# A nanobody interface on urease subunit gamma

The target is the gamma subunit of urease, the enzyme that hydrolyses urea.

Target sequence: MRLTPSDQEKLLLSVAGMVARDRLARGVRLNHPEAVALLATWVLERARDGDASVEQLMDDGRRVLTREQLMDGIPELLDEVQVEATFPDGRKLVTLHHPVA

Starting nanobody: QVQLVESGGGLVQAGGSLRLSCAASGFTVSSEAMAWYRQAPGKEREWVAAILQIGSETKYADSVKGRFTISRDNAKNTVYLQMNSLKPEDTAVYYCYVLVYGNYWGQGTQVTVSA

Both chains are numbered sequentially, without an antibody numbering scheme. All structures and outcomes here are computed, and none has been measured in an experiment.

The site is largely helical. One target helix presents Met18, Val19, Arg21, Asp22, Leu24, Ala25 and Arg26, and meets the nanobody's CDR1, CDR2 and framework residues Tyr37 and Trp47. CDR3 also reaches target Trp42, Arg46, Val64 and Gln69. Each candidate is compared with the working design, the best so far, which begins as the starting nanobody.

## CDR3 and the flanks of the interface

The first candidate carries Lys59→Gly in CDR2 and Tyr101→Met in CDR3, and is predicted to bind worse. Lys59 lies against target Arg26, while Tyr101 rests on target Arg46 and hydrogen-bonds through its backbone to target Trp42. The candidate has no reliable placement on the target. Losing either side chain's packing could be responsible.

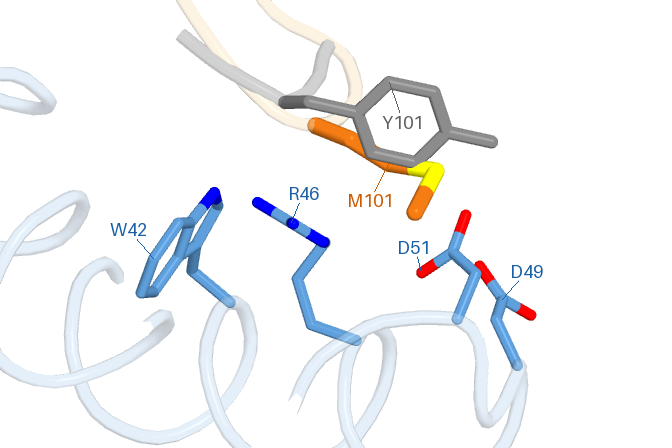
Tyr101→Met near target Trp42, Arg46 and Asp49, with the old side chain gray, the new one orange and target residues blue. The close-ups each come from a single predicted structure, whose polar contacts are dashed; the discussion ignores those that don't recur across predictions.

With Leu99→Phe and Tyr101→Lys, both in CDR3, the nanobody is predicted to bind much better. Leu99 offers a backbone hydrogen bond to target Arg21, whereas the phenylalanine ring settles among target Arg21, Leu24, Leu38 and Val64, a mostly nonpolar patch. Lys101 keeps the bond to target Trp42, lies along target Glu45 and forms a salt bridge with target Asp49. Elsewhere, Tyr97 gains packing on target Leu24 and Ile54 loses its backbone bond to target Asp22. Both substitutions suit their surroundings, and their shares cannot be separated. Both enter the working design.

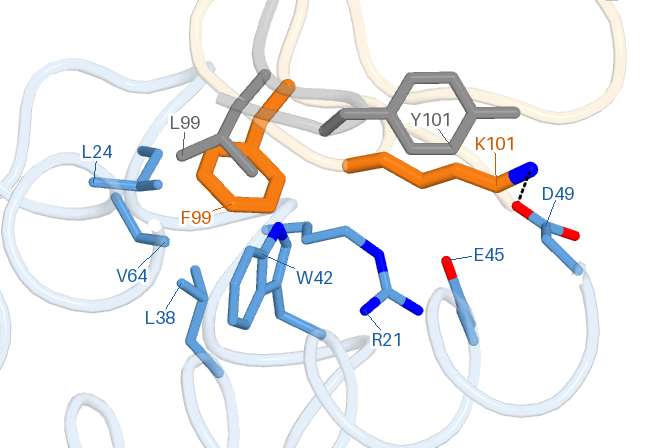
Leu99→Phe and Tyr101→Lys with target Arg21, Leu24, Leu38, Trp42, Asp49 and Val64.

Tyr97→Met with Asn103→Asp, at the two ends of CDR3, is predicted to bind much worse. Tyr97 covers target Leu24 and Ala25 and hydrogen-bonds to target Gln69; Asn103 bonds to Gln69 and the target backbone at Val64. The candidate docks differently, with Met97 on target Met71 and Asp103 bonded to target Asn31. Losing the ring or the amide's hydrogen donor may unsettle the original arrangement.

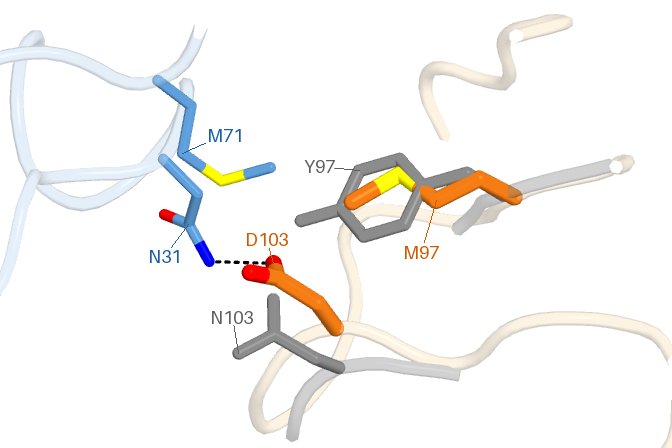
Tyr97→Met and Asn103→Asp, overlaid with target Asn31 and Met71.

Pairing Ala35→Leu in CDR1 with Asn103→Met also gives a candidate predicted to bind much worse, this time without a dependable pose. Ala35 sits against target Ala25, where leucine may lack room. Methionine cannot reproduce the amide's hydrogen bonds to target Val64 and Gln69.

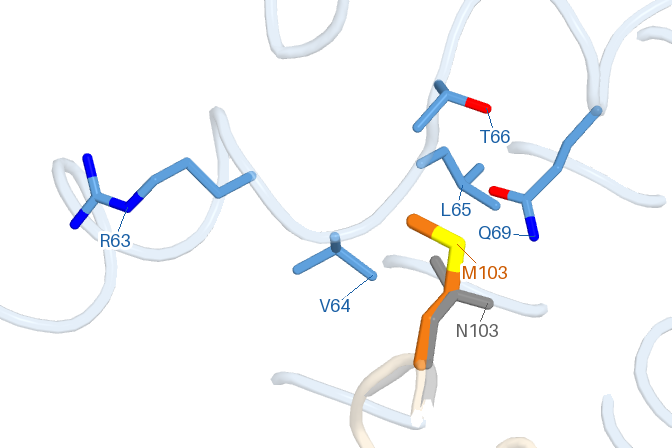
Asn103→Met, overlaid near target Val64, Thr66 and Gln69.

## CDR1 and CDR2 at the helix, and the CDR3 turn

Leu52→Glu in CDR2 leaves predicted binding about the same. Both side chains lie against target Asp22 and Arg26. Glutamate adds a salt bridge to the arginine but brings negative charge close to the aspartate, and these effects may cancel. Nearby, Gln53 gains packing on target Met18, while Ile54 gains packing on target Val19 and regains its bond to Asp22. The working design keeps Leu52.

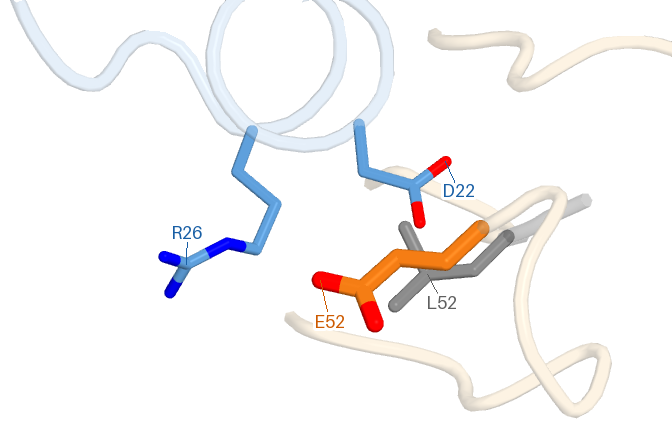
Leu52→Glu beside target Asp22 and Arg26.

A candidate with Phe99→Arg and Gly102→Pro is predicted to bind much worse, and its position on the target is uncertain. Arginine would put a charge on the nonpolar patch that Phe99 covers, next to the positive target Arg21. Gly102 only grazes target Trp42, but proline could distort the CDR3 turn.

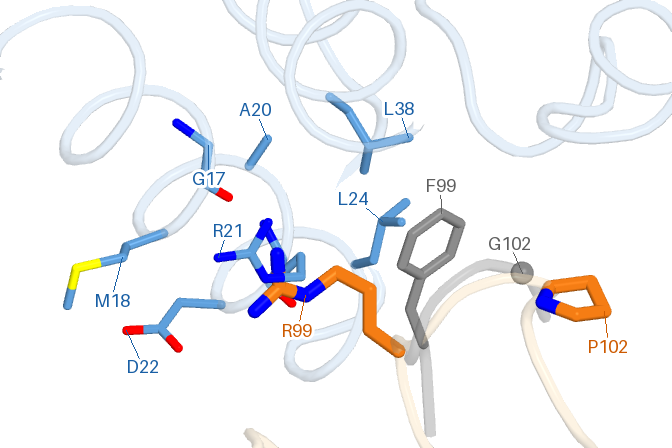
Phe99→Arg and Gly102→Pro, overlaid with target residues including Arg21, Leu24 and Leu38.

Ala50→Leu, alone in CDR2, is predicted to bind much worse. The alanine methyl fits against target Ala25 and Arg26, and with leucine no convincing complex emerges. The likely explanation is that the surfaces meet too closely here for a bulky branched side chain.

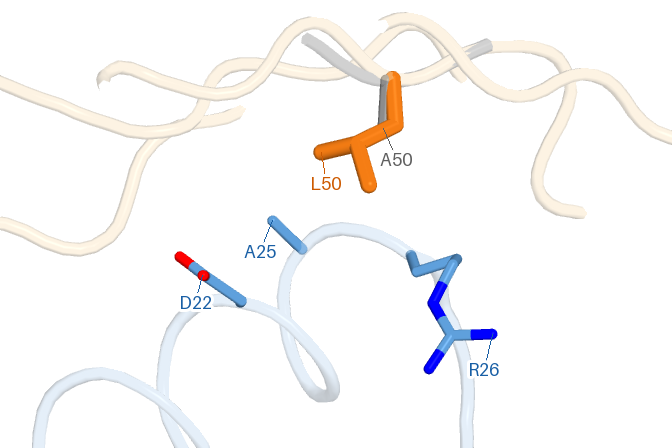
Ala50→Leu facing target Asp22, Ala25 and Arg26.

After Gly102→Asn, the nanobody is predicted to bind worse. Glycine's faint contact with target Trp42 gives way to equally faint contact with target Arg63 and Val64, and Tyr97 loses its hydrogen bond to target Gln69. Asparagine seems to disturb the loop without adding useful packing.

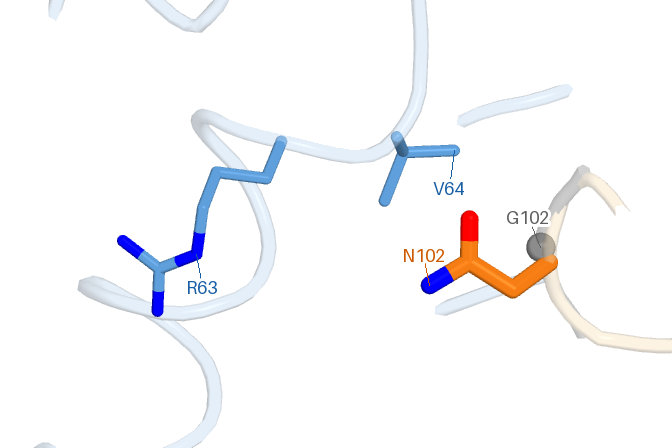
Gly102→Asn near target Arg63 and Val64.

Ala33→Lys in CDR1, together with Leu52→Thr, is predicted to bind much worse. Ala33 touches target Asp22, and Leu52 spans Asp22 and Arg26 on the same helix. Although lysine could pair with aspartate, no reliable pose results. Lysine may be too long for the space, or threonine too short to replace leucine's packing.

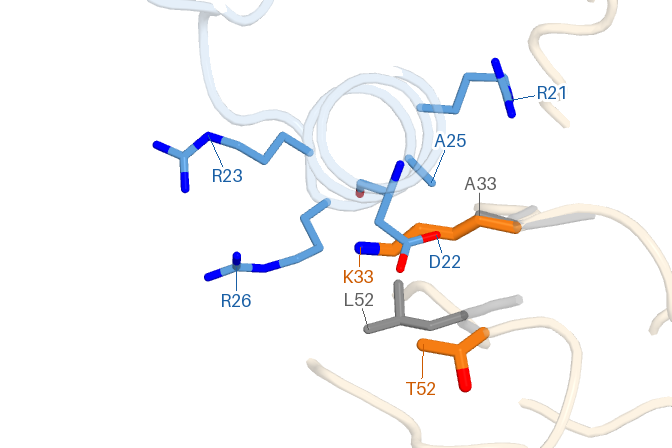
Ala33→Lys and Leu52→Thr, overlaid with target Arg21, Asp22, Ala25 and Arg26.

The combination of Leu52→Arg and Asn103→Asp is predicted to bind much worse, again with no settled placement. Arginine would replace leucine's neutral contact with a like charge beside target Arg26. Aspartate cannot donate hydrogen bonds as Asn103 can near target Val64 and Gln69. Either could account for the result.

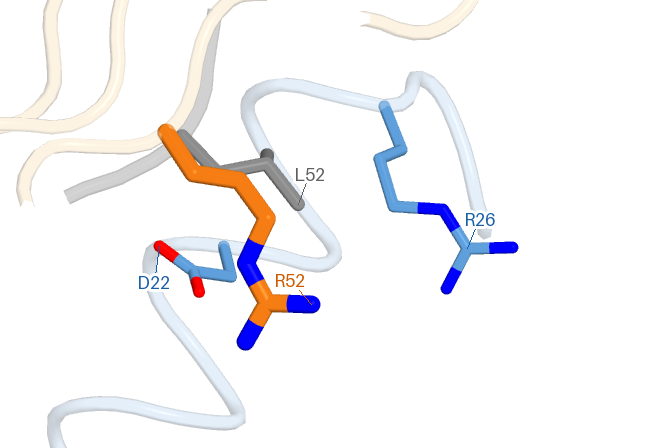
Leu52→Arg, overlaid beside target Asp22 and Arg26.

With Gly102→Ser and Asn103→Ser, the nanobody is predicted to bind much worse and has no trustworthy pose. Serine at 102 reduces the turn's flexibility, and at 103 it may be too short to reach both target Val64 and Gln69. Every replacement of Asn103 has fared badly, though always alongside another mutation.

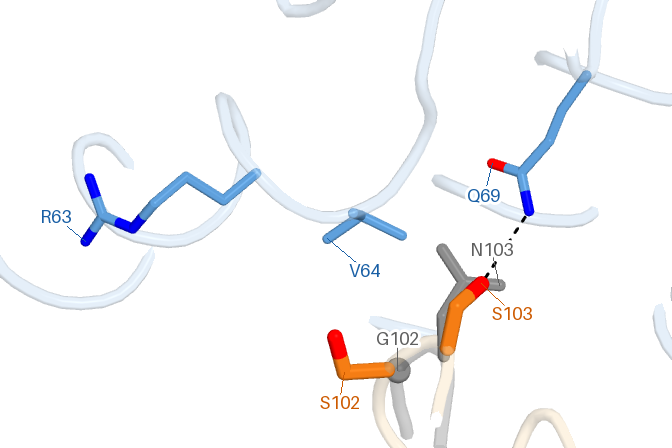
Gly102→Ser and Asn103→Ser near target Arg63, Val64 and Gln69.

Ala50→Asn plus Leu52→Met is predicted to bind worse. Asn50 retains alanine's contacts with target Ala25 and Arg26, while Met52 touches target Asp22 but leaves Arg26. Tyr37 gains a hydrogen bond to the target backbone at Gly27, and Tyr97 loses its bond to target Gln69. The cost may come from that lost bond, reduced packing or a polar amide in a tight space.

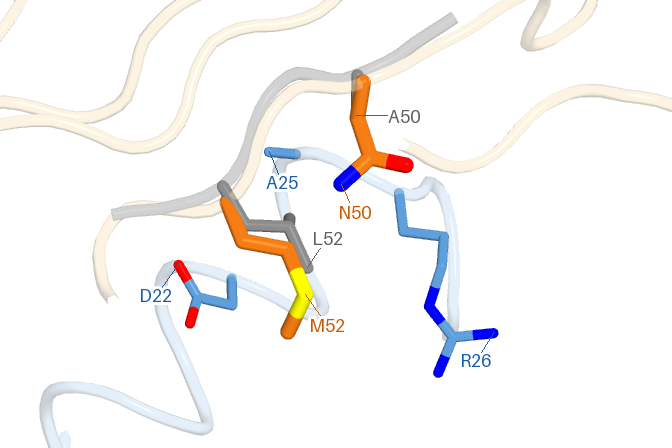
Ala50→Asn and Leu52→Met against target Asp22, Ala25 and Arg26.

## Around target Arg21

Gln53→Ile in CDR2 is predicted to bind better. Glutamine hydrogen-bonds to target Asp22 and the backbone of target Met18. Isoleucine instead packs across target Met18, Arg21 and Asp22, and bonds to Asp22 through its own backbone. Binder Glu32 gains a salt bridge to Arg21 and Ile54 recovers its backbone bond to Asp22, although Tyr37 loses its bond to target Leu24. The carbon portions of even charged target residues appear to reward nonpolar cover. Ile53 joins the working design.

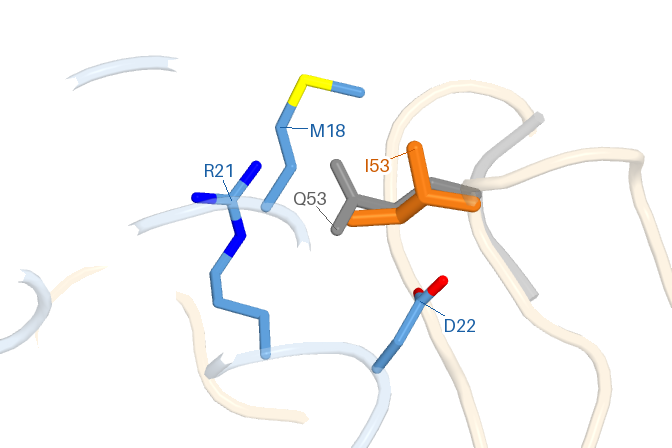
Gln53→Ile against target Met18, Arg21 and Asp22.

For Phe99→Tyr, predicted binding is essentially unchanged. Either ring sits among target Arg21, Leu24, Leu38 and Val64, and Ile54 picks up contact with target Met18. The hydroxyl makes no new hydrogen bond, suggesting that the ring does the work. Phe99 stays.

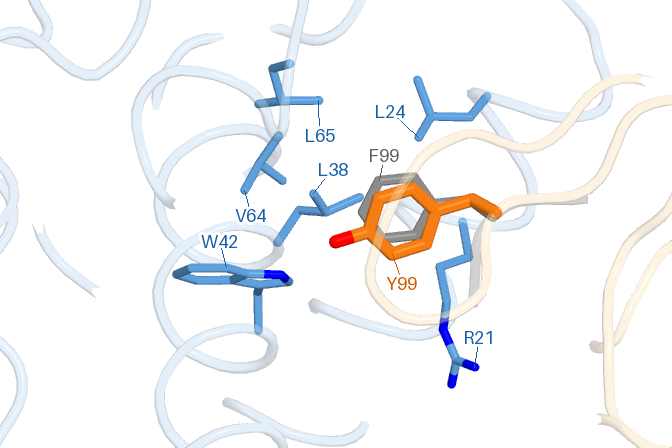
Phe99→Tyr among target Arg21, Leu24, Leu38 and Val64.

Ile53→Ala combined with Phe99→Leu is predicted to bind much worse, with no well-defined complex. Alanine would uncover much of the surface around target Met18, and leucine offers less area to target Leu24, Leu38 and Val64. The starting nanobody docks with Leu99, so leucine itself does not preclude a pose; thinning both contacts together may be too much.

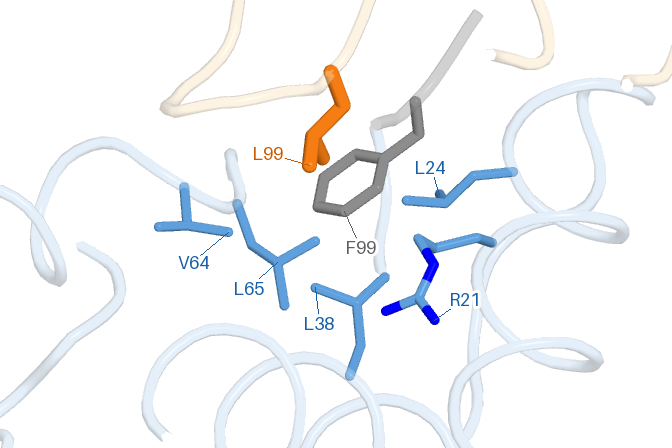
Phe99→Leu near target Arg21, Leu24, Leu38 and Val64.

Ala33→Leu by itself is predicted to bind much worse. Alanine's close contact with target Asp22 gives way to an uncertain placement of the whole nanobody. Since the earlier Lys33 candidate also fares badly, limited room is a plausible common cause.

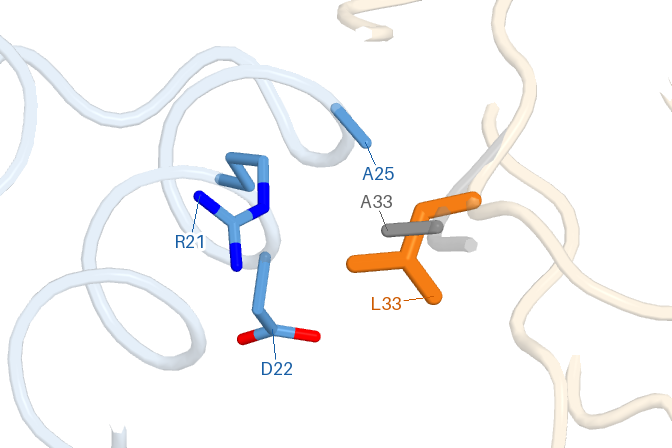
Ala33→Leu facing target Arg21, Asp22 and Ala25.

## The Arg26 and Trp42 sides of the site

The candidate bearing Leu52→Glu and Gly102→Tyr is predicted to bind better. Glu52 again forms a salt bridge with target Arg26 while sitting near the like charge of target Asp22. Where glycine scarcely reaches the target, Tyr102 packs against its Trp42, Arg63 and Val64 and hydrogen-bonds to its Arg46. Tyr37 gains backbone partners at target Leu24 and Gly27. In exchange, Ala33 leaves target Asp22, Trp47 leaves target Gly27, and Tyr97 loses its bond to target Gln69, so that bond is evidently dispensable here.

Glu52 alone makes little difference in the earlier background, which points to tyrosine as the likelier contributor, though it is never tried alone. Its ring can fill space that asparagine hardly reaches. The working design takes both mutations.

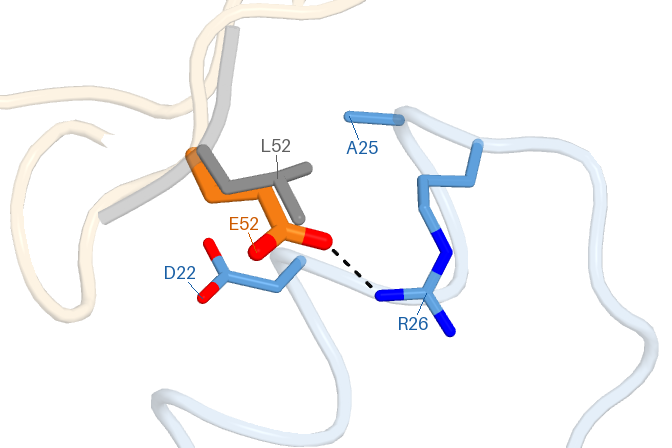
Leu52→Glu beside target Asp22, Ala25 and Arg26.

Lys59→Met with Tyr102→Pro is predicted to bind much worse and yields no reliable pose. Methionine would remove the like-charge pairing between Lys59 and target Arg26, but any benefit is hidden. Proline gives up tyrosine's packing on target Trp42, Arg63 and Val64 and its bond to target Arg46, and may also strain the turn.

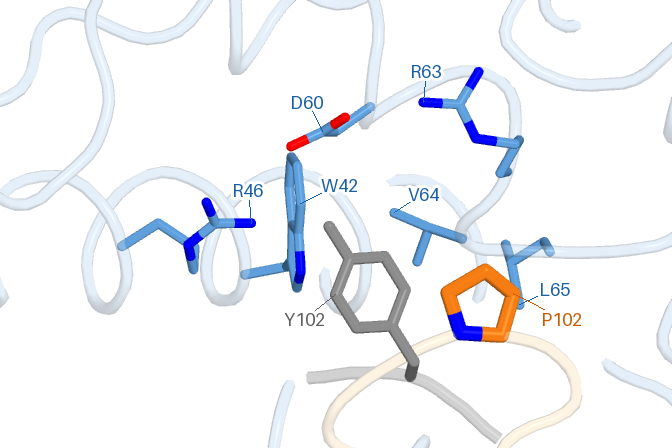
Tyr102→Pro near target Trp42, Arg46, Arg63 and Val64.

With Ile53→Arg and Tyr102→Gln, the nanobody is predicted to bind much worse. Arg53 still touches target Met18, but gives up isoleucine's other contacts and brings positive charge near target Arg21. Gln102 finds no lasting partner. The salt bridge from Glu32 to Arg21 disappears, as does Ile54's packing on target Met18 and Val19. Ala33 and Trp47 regain their earlier contacts, apparently too little to offset losses on both sides of the site.

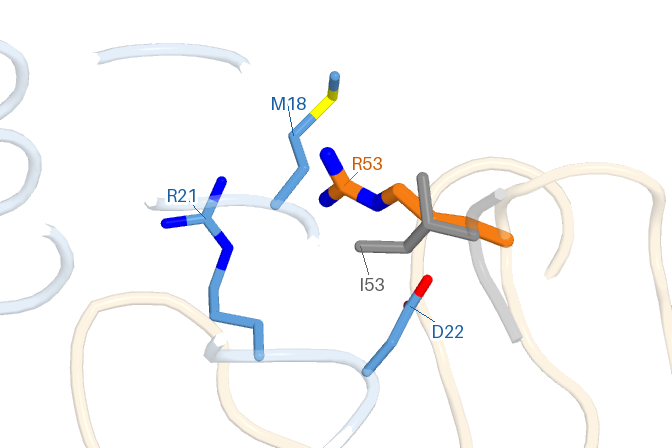
Ile53→Arg near target Met18, Arg21 and Asp22.

## The assembled interface

The best design overall carries Leu52→Glu, Gln53→Ile, Leu99→Phe, Tyr101→Lys and Gly102→Tyr. It is predicted to bind much better than the starting nanobody, with a confidently modelled interface.

Final sequence: QVQLVESGGGLVQAGGSLRLSCAASGFTVSSEAMAWYRQAPGKEREWVAAIEIIGSETKYADSVKGRFTISRDNAKNTVYLQMNSLKPEDTAVYYCYVFVKYNYWGQGTQVTVSA

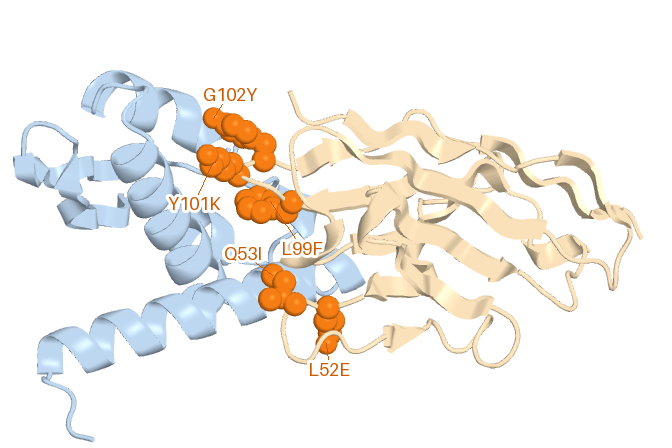
The whole final complex, with the target pale blue, the binder pale orange and side chains that differ from the start as orange spheres.

## What the target wants from a binder

The predictions favor broad side chains over the target's nonpolar surfaces. Binder position 99 suits phenylalanine or tyrosine against target Leu24, Leu38 and Val64. Position 53 suits isoleucine across target Met18, Arg21 and Asp22, supported by Ile54. At 102, the favored design has a tyrosine spanning target Trp42, Arg63 and Val64 and bonding to target Arg46.

That design also pairs binder Lys101 with target Asp49, Glu32 with target Arg21, and Glu52 with target Arg26, although Glu52 alone brings no predicted gain. Tyr37 and Trp47 hold the target backbone around Ala25. Tyr97 over target Leu24 and Ala25, and Asn103 bonded to target Val64 and Gln69, appear worth keeping, on evidence from paired mutations.

The predictions favor alanine at binder positions 33 and 50, and probably 35, where the target helix comes close. They argue against bulk there and, less directly, against arginine at 52, 53 or 99 beside the target's own arginines. At 102, asparagine is disfavored, as are the candidates carrying proline, serine or glutamine.